Nanobody edits against an HPt domain-containing protein

The target is an HPt domain-containing protein from Ferruginibacter, possibly just one domain of it. Its site is a mostly helical surface with a hydrophobic patch bordered by polar and acidic residues. All structures and binding outcomes here are computed, not measured.

Target sequence: MYEAPITIDLSYLYSLTGGDKTFEHMLLTSTVMEVDIMVSGLKAAWESEEPAGIRKYAHSLVSVSAIAGMQQVEGWSRIIDQDFADGKFHPELTELVDNIIASWPAAKSQLEAVIADATSEAGISD

Starting nanobody: QVQLQESGGGLVQAGGSLRLSCAASGSISNFRVSGWYRQAPGKQREFVAISNRVLRGYAGSVKGRFTISRDNAKNTVYLQMNSLEPEDTAVYYCNVIHYATRYWGQGTQVTVSA

The predicted pose of the binder on its target:
């Protein structure tokens, strides 16, 4: 179904962190964890045809996708968020939902590689 | 729109402790990232402490002395500062990431006398 990975552009994230590698690591790790949750939630809500849940996760994905540099996911999520505002199920948006779900595993792997680089250079403690 | 208000700064003798608070206002969900920065006169703003849901990070100069924490029910971030040194004198700023936007507080003065 999905044949090509999405583009990840972290320039916005770097503008927020200003070259601070510890902040970068913290924001990246938080972002990956949140997208994981939101994509899983979107998938479950879509399968249940639950308009409120679908919109909730699409709405959350807009901001977290912007931070993660996933402009395509941000765009798809924005359309779902807008169209589900009426509280009705919109099956015509199936392709957008499928694109979000299908693109995340590869995008996650790319972000995890960036996190691994940042970990070796950051003074992170628990 | 998030507004942040720091409190808890003041004058303290070396070796003392202070706890800074950063309360968020408005309609808000959990912060993705919360942090503290400081700026001494004539210096650039520098990192002090940062956290997300799982991890915390500290500048080397404060590690072991400062602890960042948060109370999600009150939308408040804390910085516990122990064993304060004169070199910790600065204006302390909190910041958070809420959704995709970084917000800063106006700062609170911490002065550590010898």
């Amino acid at each position: 179904m999905y044949e090509a990975p999405i583009t990840i552009d972290l320039s916005y994230l770097y503008s927020l962190t200003g070259g601070d590698k510890t902040f970068e690591h913290m924001l990246l790790t938080s972002t990956v964890m949140e997208v994981d949750i939101m994509v899983s939630g979107l998938k479950a809500a879509w399968e249940s045809e639950e308009p409120a849940g679908i919109r909730k996760y699409a709405h959350s994905l807009v901001s977290v996708s912007a931070i993660a540099g996933m402009q395509q996911v941000e765009g798809w999520s924005r359309i779902i968020d807008q169209d589900f505002a009426d509280g009705k199920f919109h099956p015509e948006l199936t392709e957008l939902v499928d694109n979000i779900i299908a693109s995340w595993p590869a995008a996650k792997s790319q972000l995890e590689a960036v996190i691994a680089d940042a970990t070796s250079e950051a003074g992170i403690s628990d | 729109q998030v507004q942040l208000q720091e409190s808890g700064g003041g004058l303290v003798q070396a070796g003392g402790s202070l706890r800074l608070s950063c309360a968020a206002s408005g309609s808000i969900s959990n912060f993705r990232v919360s942090g503290w920065y400081r700026q001494a006169p004539g210096k650039q703003r520098e990192f002090v402490a940062i956290s997300n849901r799982v991890l915390r990070g500290y500048a080397g100069s404060v590690k072991g002395r400062f602890t960042i924490s948060r109370d999600n029910a009150k939308n408040t971030v804390y910085l516990q500062m122990n064993s304060l040194e004169p070199e910790d004198t600065a204006v302390y700023y909190c910041n958070v990431i809420h959704y995709a936007t970084r917000y800063w507080g106006q700062g609170t003065q911490v002065t550590v006398s010898a």

Numbering runs sequentially along each chain, without an antibody scheme. Edited residues always belong to the binder, and the residues they touch belong to the target. Each step modifies the baseline, the best design so far.

Q: CDR2 Arg56 makes a backbone hydrogen bond with Ser125. In CDR3, Ala100 bonds through its backbone to Tyr12 and contacts Ile67, while Arg102 bonds to Leu16's backbone and rests on Leu16 and Phe23. Does Arg56Leu + Ala100Leu + Arg102Ile undermine the baseline's predicted binding?

A: Yes, severely. No reliable complex emerges, and no single edit can be blamed.

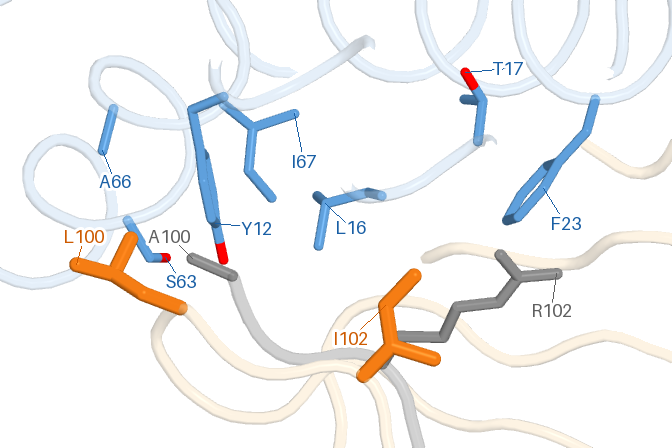
Ala100Leu + Arg102Ile near target Tyr12, Leu16 and Phe23, with old side chains gray, new ones orange and target residues blue. In every panel, a dashed line is a polar contact in that particular model; the discussion ignores those that don't recur across predictions.

Q: CDR2 Asn52 hydrogen-bonds to Thr29 and Met26's backbone, Arg56 bonds to Ser125, and CDR3 Ile97 lies against Phe23 and Leu27. Is Asn52His + Arg56Lys + Ile97Val predicted to strengthen or weaken binding?

A: To weaken it greatly, leaving the placement uncertain. Histidine may fit asparagine's niche poorly, or valine may cover too little hydrophobic surface.

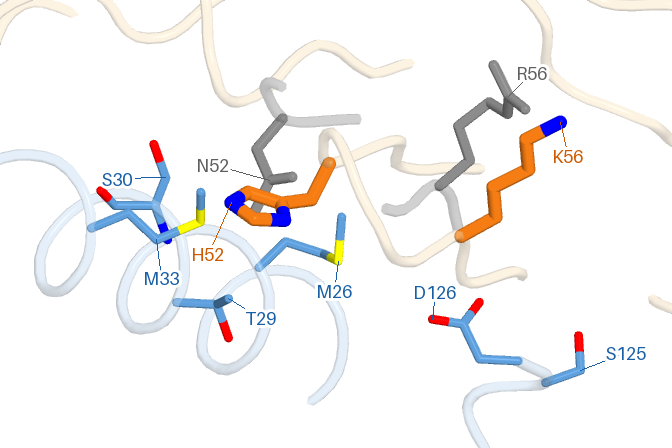
Asn52His + Arg56Lys near target Met26, Thr29 and Ser125.

Q: CDR2 Gly57 only grazes Thr22, Met26 and residues 123 to 125. Does Gly57Thr tighten or loosen the modelled complex?

A: It loosens it sharply, with no dependable pose. Glycine's slight contacts do not explain why.

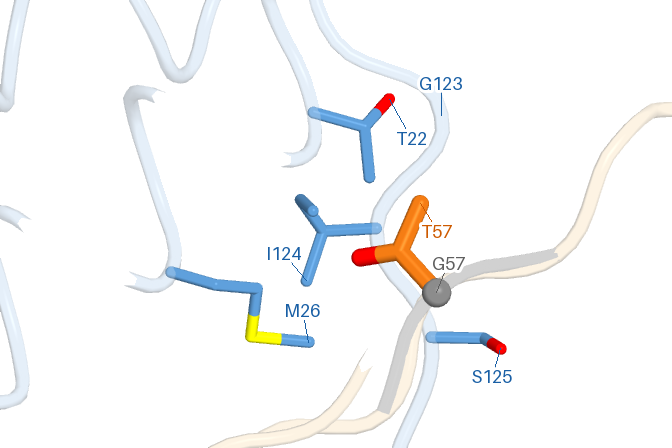
Gly57Thr laid onto the earlier pose, near target Thr22, Met26 and Ser125.

Q: In CDR2, Ser51 brushes Met26, and Tyr58 brushes Gly123 and Ser125. How does Ser51Arg + Tyr58Leu look for predicted binding?

A: Very poor, and the binder's position is unresolved. With so little contact to lose, the cause may lie in the loop's shape.

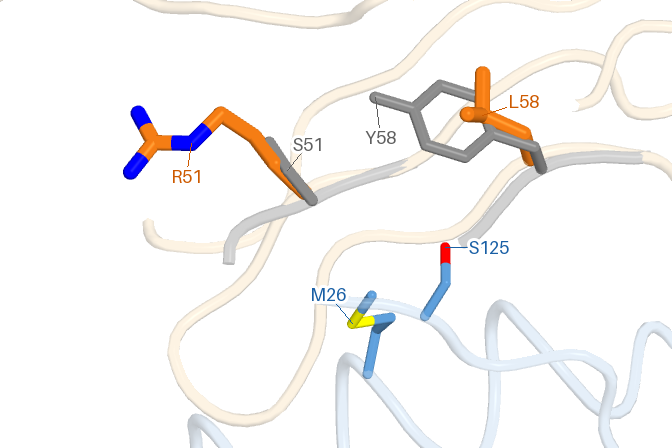
Ser51Arg + Tyr58Leu laid onto the earlier pose, near target Met26 and Ser125.

Q: CDR2 Arg53 leans on target Met33, and Arg102 holds Leu16 and Phe23. How does Arg53Ile + Arg102Val affect the computed favourability of binding?

A: It goes down, without a trustworthy pose. Valine cannot make arginine's side-chain hydrogen bonds, which may contribute.

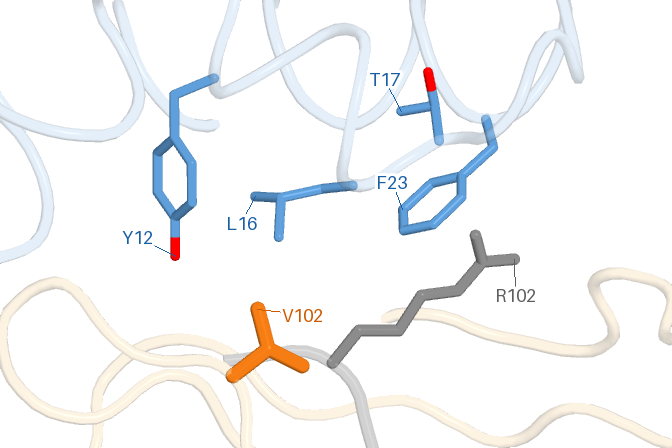
Arg102Val near target Leu16 and Phe23.

Q: CDR2 Ile50 sits on Phe23 and Met26. In CDR3, Tyr99 contacts Ser63 and Thr101 skims Tyr12. True or false: with Ile50Leu + Tyr99Asp + Thr101Ala, predicted binding falls below the baseline's.

A: False; it improves, and this becomes the baseline. Leu50 adds Thr22 to its partners, while Asp99 and Ala101 hardly meet the target. Leucine's shape may suit the patch better, but the edits share the credit.

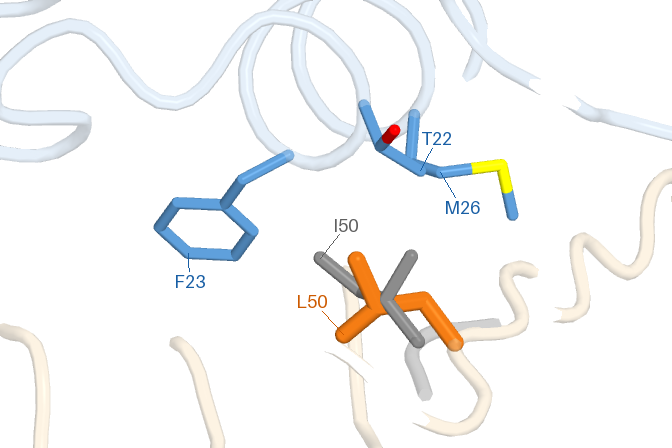
Ile50Leu near target Thr22, Phe23 and Met26.

Q: Ile97 now touches Leu16, Phe23 and Leu27, and Arg102 still bonds to Leu16. Does Ile97Tyr + Arg102Thr undermine the modelled binding?

A: Yes, badly, and no convincing arrangement remains. Tyrosine may crowd the patch, and threonine lacks arginine's reach.

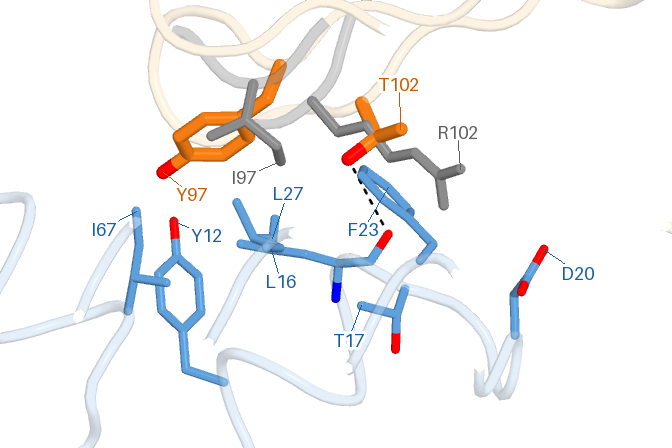
Ile97Tyr + Arg102Thr near target Leu16, Phe23 and Leu27.

Q: CDR1 Val33 rests on Phe23, Met26 and Leu27, while Gly57 grazes Met26 and residues 123 to 125. Is Val33Leu + Gly57Thr predicted to strengthen or weaken binding?

A: To strengthen it, and both edits are kept. Leu33 retains valine's partners, perhaps filling the space better, and Thr57 settles against Met26. Gly57Thr alone was harmful earlier, so its effect apparently depends on the surrounding residues.

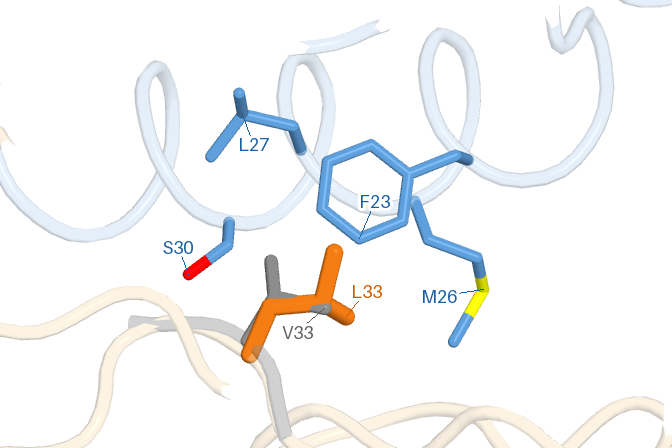
Val33Leu near target Phe23, Met26 and Leu27.

Q: Leu33 covers Phe23, Met26 and Leu27. Does Leu33Gln tighten or loosen the modelled complex?

A: It loosens it drastically, leaving no reliable pose. A polar amide probably pays to shed water here and finds no partner in return.

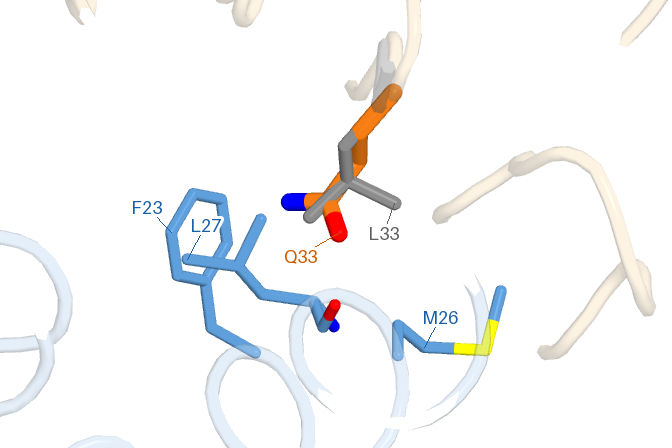
Leu33Gln laid onto the earlier pose, near target Phe23, Met26 and Leu27.

Q: Leu33 occupies that same patch, and CDR2 Leu55 touches Met26. How does Leu33Ile + Leu55Pro look for predicted binding?

A: Very poor. Ile33 shifts to Leu27 and Ser30, Pro55 scarcely reaches Met26, and binder Arg32 loses its hydrogen bonds to Ser30 and Ser63. Proline may distort CDR2 and displace the interface.

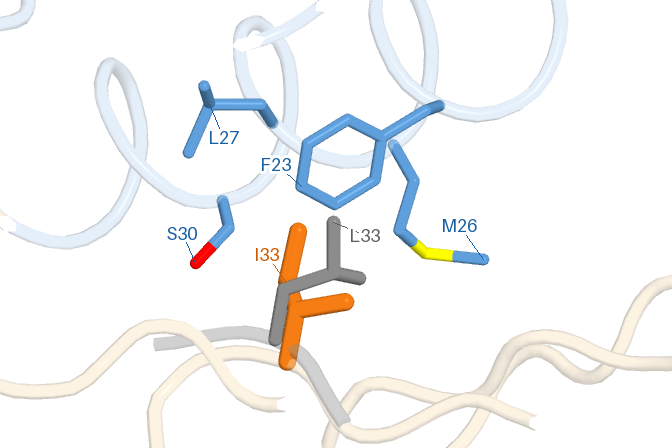
Leu33Ile near target Phe23, Met26, Leu27 and Ser30.

Q: Leu33 again starts against Phe23, Met26 and Leu27. How does Leu33Ile alone affect the computed favourability of binding?

A: It is about unchanged, and the baseline stays. Ile33 keeps all of leucine's partners, although binder Asn52 loses its bonds to Met26 and Thr29. This implicates proline, alone or in combination, in the previous loss.

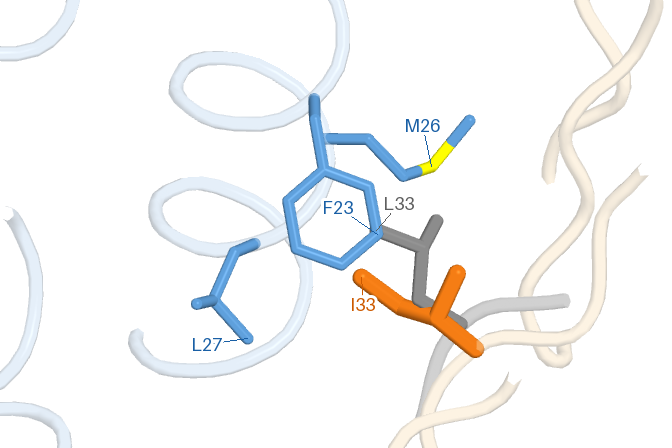
Leu33Ile near target Phe23, Met26 and Leu27.

Q: In the current baseline, Asp99 hydrogen-bonds to Ser63. True or false: with Asp99Thr, predicted binding falls below the baseline's.

A: False; it is about as good, and Asp99 stays. Thr99 merely brushes Ser63 and Ile67, suggesting that the hydrogen bond is worth little.

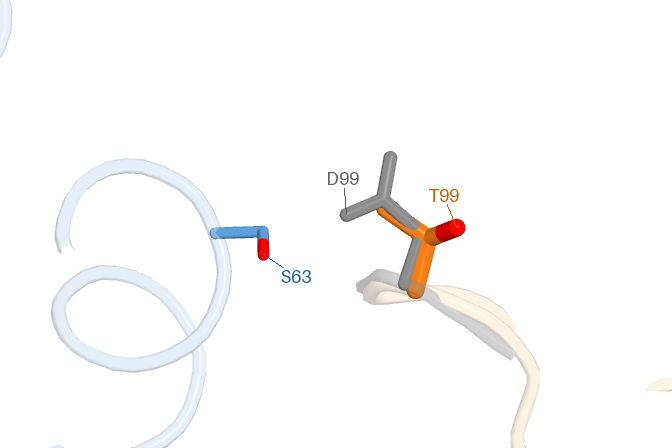
Asp99Thr near target Ser63.

Q: CDR1 Arg32 forms a salt bridge with Glu34, bonds to Ser30 and Ser63, and touches Val64. Ala100 bonds to Tyr12 and contacts Ser63 and Ile67. Does Arg32His + Ala100Pro undermine predicted binding?

A: Yes, heavily, and the pose becomes uncertain. Proline has no backbone NH to donate and could disrupt the Tyr12 bond, though histidine may also contribute.

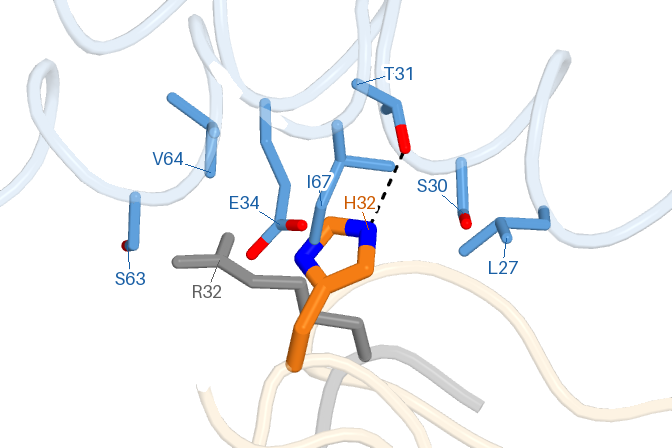
Arg32His near target Ser30, Glu34 and Ser63.

Q: Arg102 bonds to Leu16's backbone and lies on Leu16 and Phe23. Is Arg102Ile predicted to strengthen or weaken binding?

A: To weaken it. Ile102 keeps the packing but loses the hydrogen bond, and binder Asn52, Arg53 and Asp99 also lose contacts. Arginine's polar tip therefore seems to matter alongside its hydrocarbon stem.

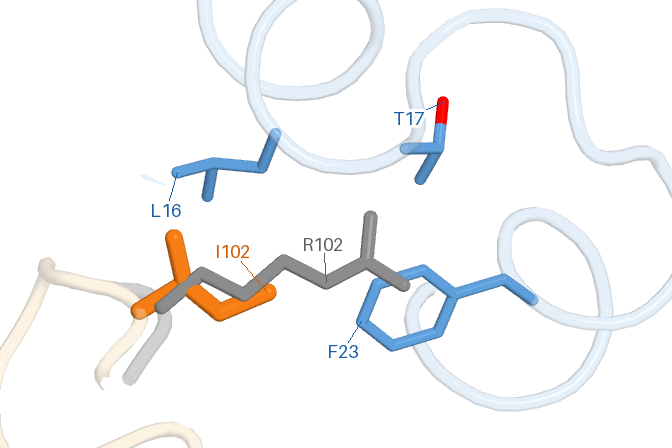
Arg102Ile near target Leu16 and Phe23.

Q: Leu33 nestles among Phe23, Met26 and Leu27. Does Leu33Phe tighten or loosen the modelled complex?

A: It loosens it greatly, with no credible placement. The ring is hydrophobic but probably too bulky for this space.

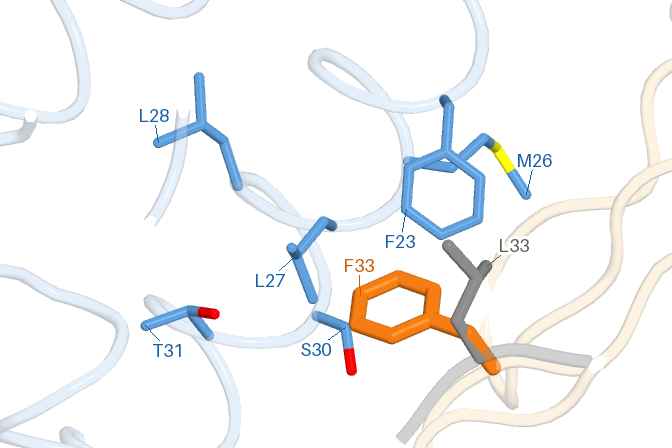
Leu33Phe laid onto the earlier pose, near target Phe23, Met26 and Leu27.

Q: Asp99 bonds to Ser63, while Ala100 bonds to Tyr12 and touches Ser63 and Ile67. How does Asp99Gln + Ala100Tyr look for predicted binding?

A: Poor. Gln99 makes only glancing contact, and Tyr100 keeps the Tyr12 bond and Ser63 contact but leaves Ile67. Since the Asp99 bond seemed dispensable, tyrosine's bulk is the likelier cause.

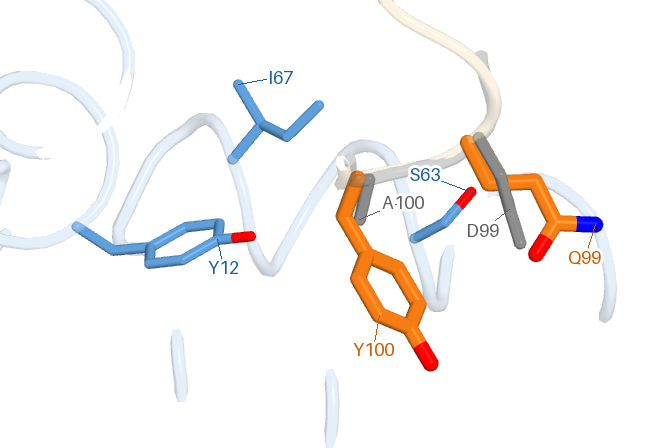
Asp99Gln + Ala100Tyr near target Tyr12, Ser63 and Ile67.

Q: Arg32 pairs with Glu34, Leu33 covers the hydrophobic patch, and Ser51 skims Met26. How does Arg32Met + Leu33Tyr + Ser51Asp affect the computed favourability of binding?

A: It drops steeply, and no firm pose is found. Tyr33 may crowd the patch as phenylalanine seemed to, but it is not tested alone.

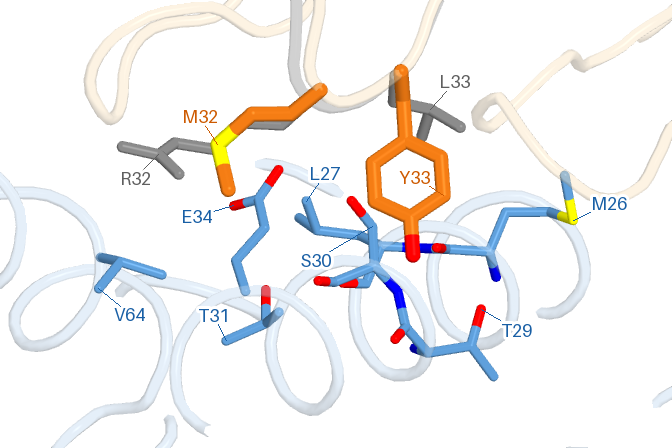
Arg32Met + Leu33Tyr laid onto the earlier pose, near target Met26, Leu27 and Glu34.

Q: Arg32 bridges to Glu34, bonds to Ser30 and Ser63, and touches Val64. True or false: with Arg32Leu, predicted binding falls below the baseline's.

A: False; it improves, and the edit is kept. Leu32 lies against Leu27, Ser30 and Glu34, preserving the backbone bond to Ser30. Binder Arg53 takes over the Glu34 salt bridge and reaches Ile37, while binder Asn52 trades its Met26 and Thr29 bonds for one to Ser30. Added hydrophobic contact, with Glu34 still paired, plausibly explains the gain.

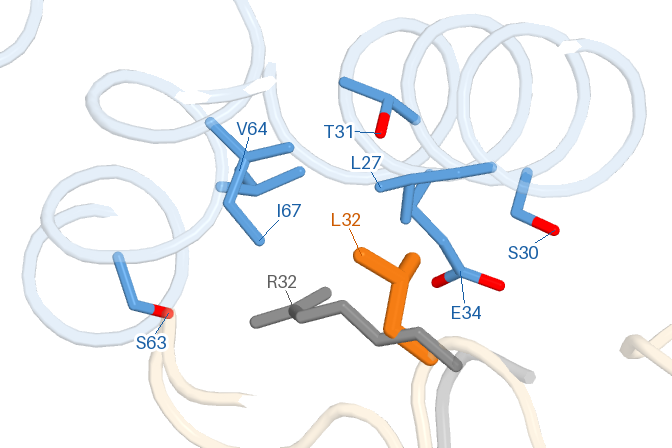
Arg32Leu near target Leu27, Ser30 and Glu34.

The best design carries Arg32Leu + Val33Leu + Ile50Leu + Gly57Thr + Tyr99Asp + Thr101Ala. Its predicted binding is far better than the start's, and its interface is modelled with confidence.

Final nanobody: QVQLQESGGGLVQAGGSLRLSCAASGSISNFLLSGWYRQAPGKQREFVALSNRVLRTYAGSVKGRFTISRDNAKNTVYLQMNSLEPEDTAVYYCNVIHDAARYWGQGTQVTVSA

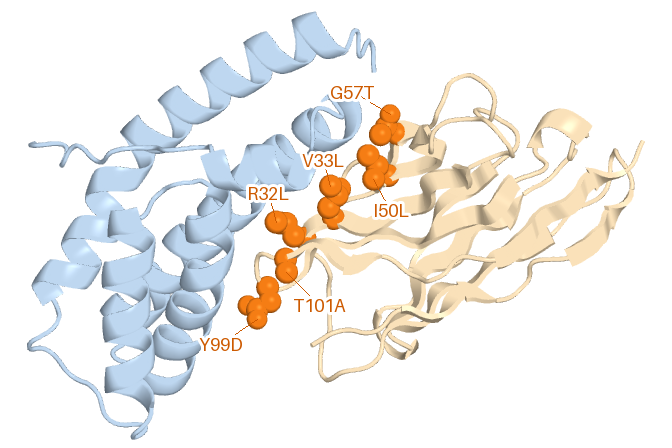
The final complex, with the target pale blue, the binder pale orange and side chains changed from the start as orange spheres.

The predictions favor covering target Phe23, Met26 and Leu27 with medium-sized aliphatic side chains: leucine at binder positions 32, 50 and 55, leucine or isoleucine at 33, and isoleucine at 97. Around this core, they favor binder Arg102 bonding to Leu16's backbone and a small residue at 100 beside Tyr12 and Ile67. In the final model, binder Asn52 and Arg53 supply polar partners for Ser30 and Glu34, and framework Tyr37, Phe47 and Lys63 meet target Asp20, Thr22 and Asp126, respectively.

Binder position 99 accepts aspartate or threonine, while threonine at 57 depends on context. The predictions argue against glutamine or aromatic rings at 33 and against replacing Arg102 with a short side chain. They also cast doubt on proline at 55 or 100 and bulk at 97 or 100, though those appear only alongside other edits.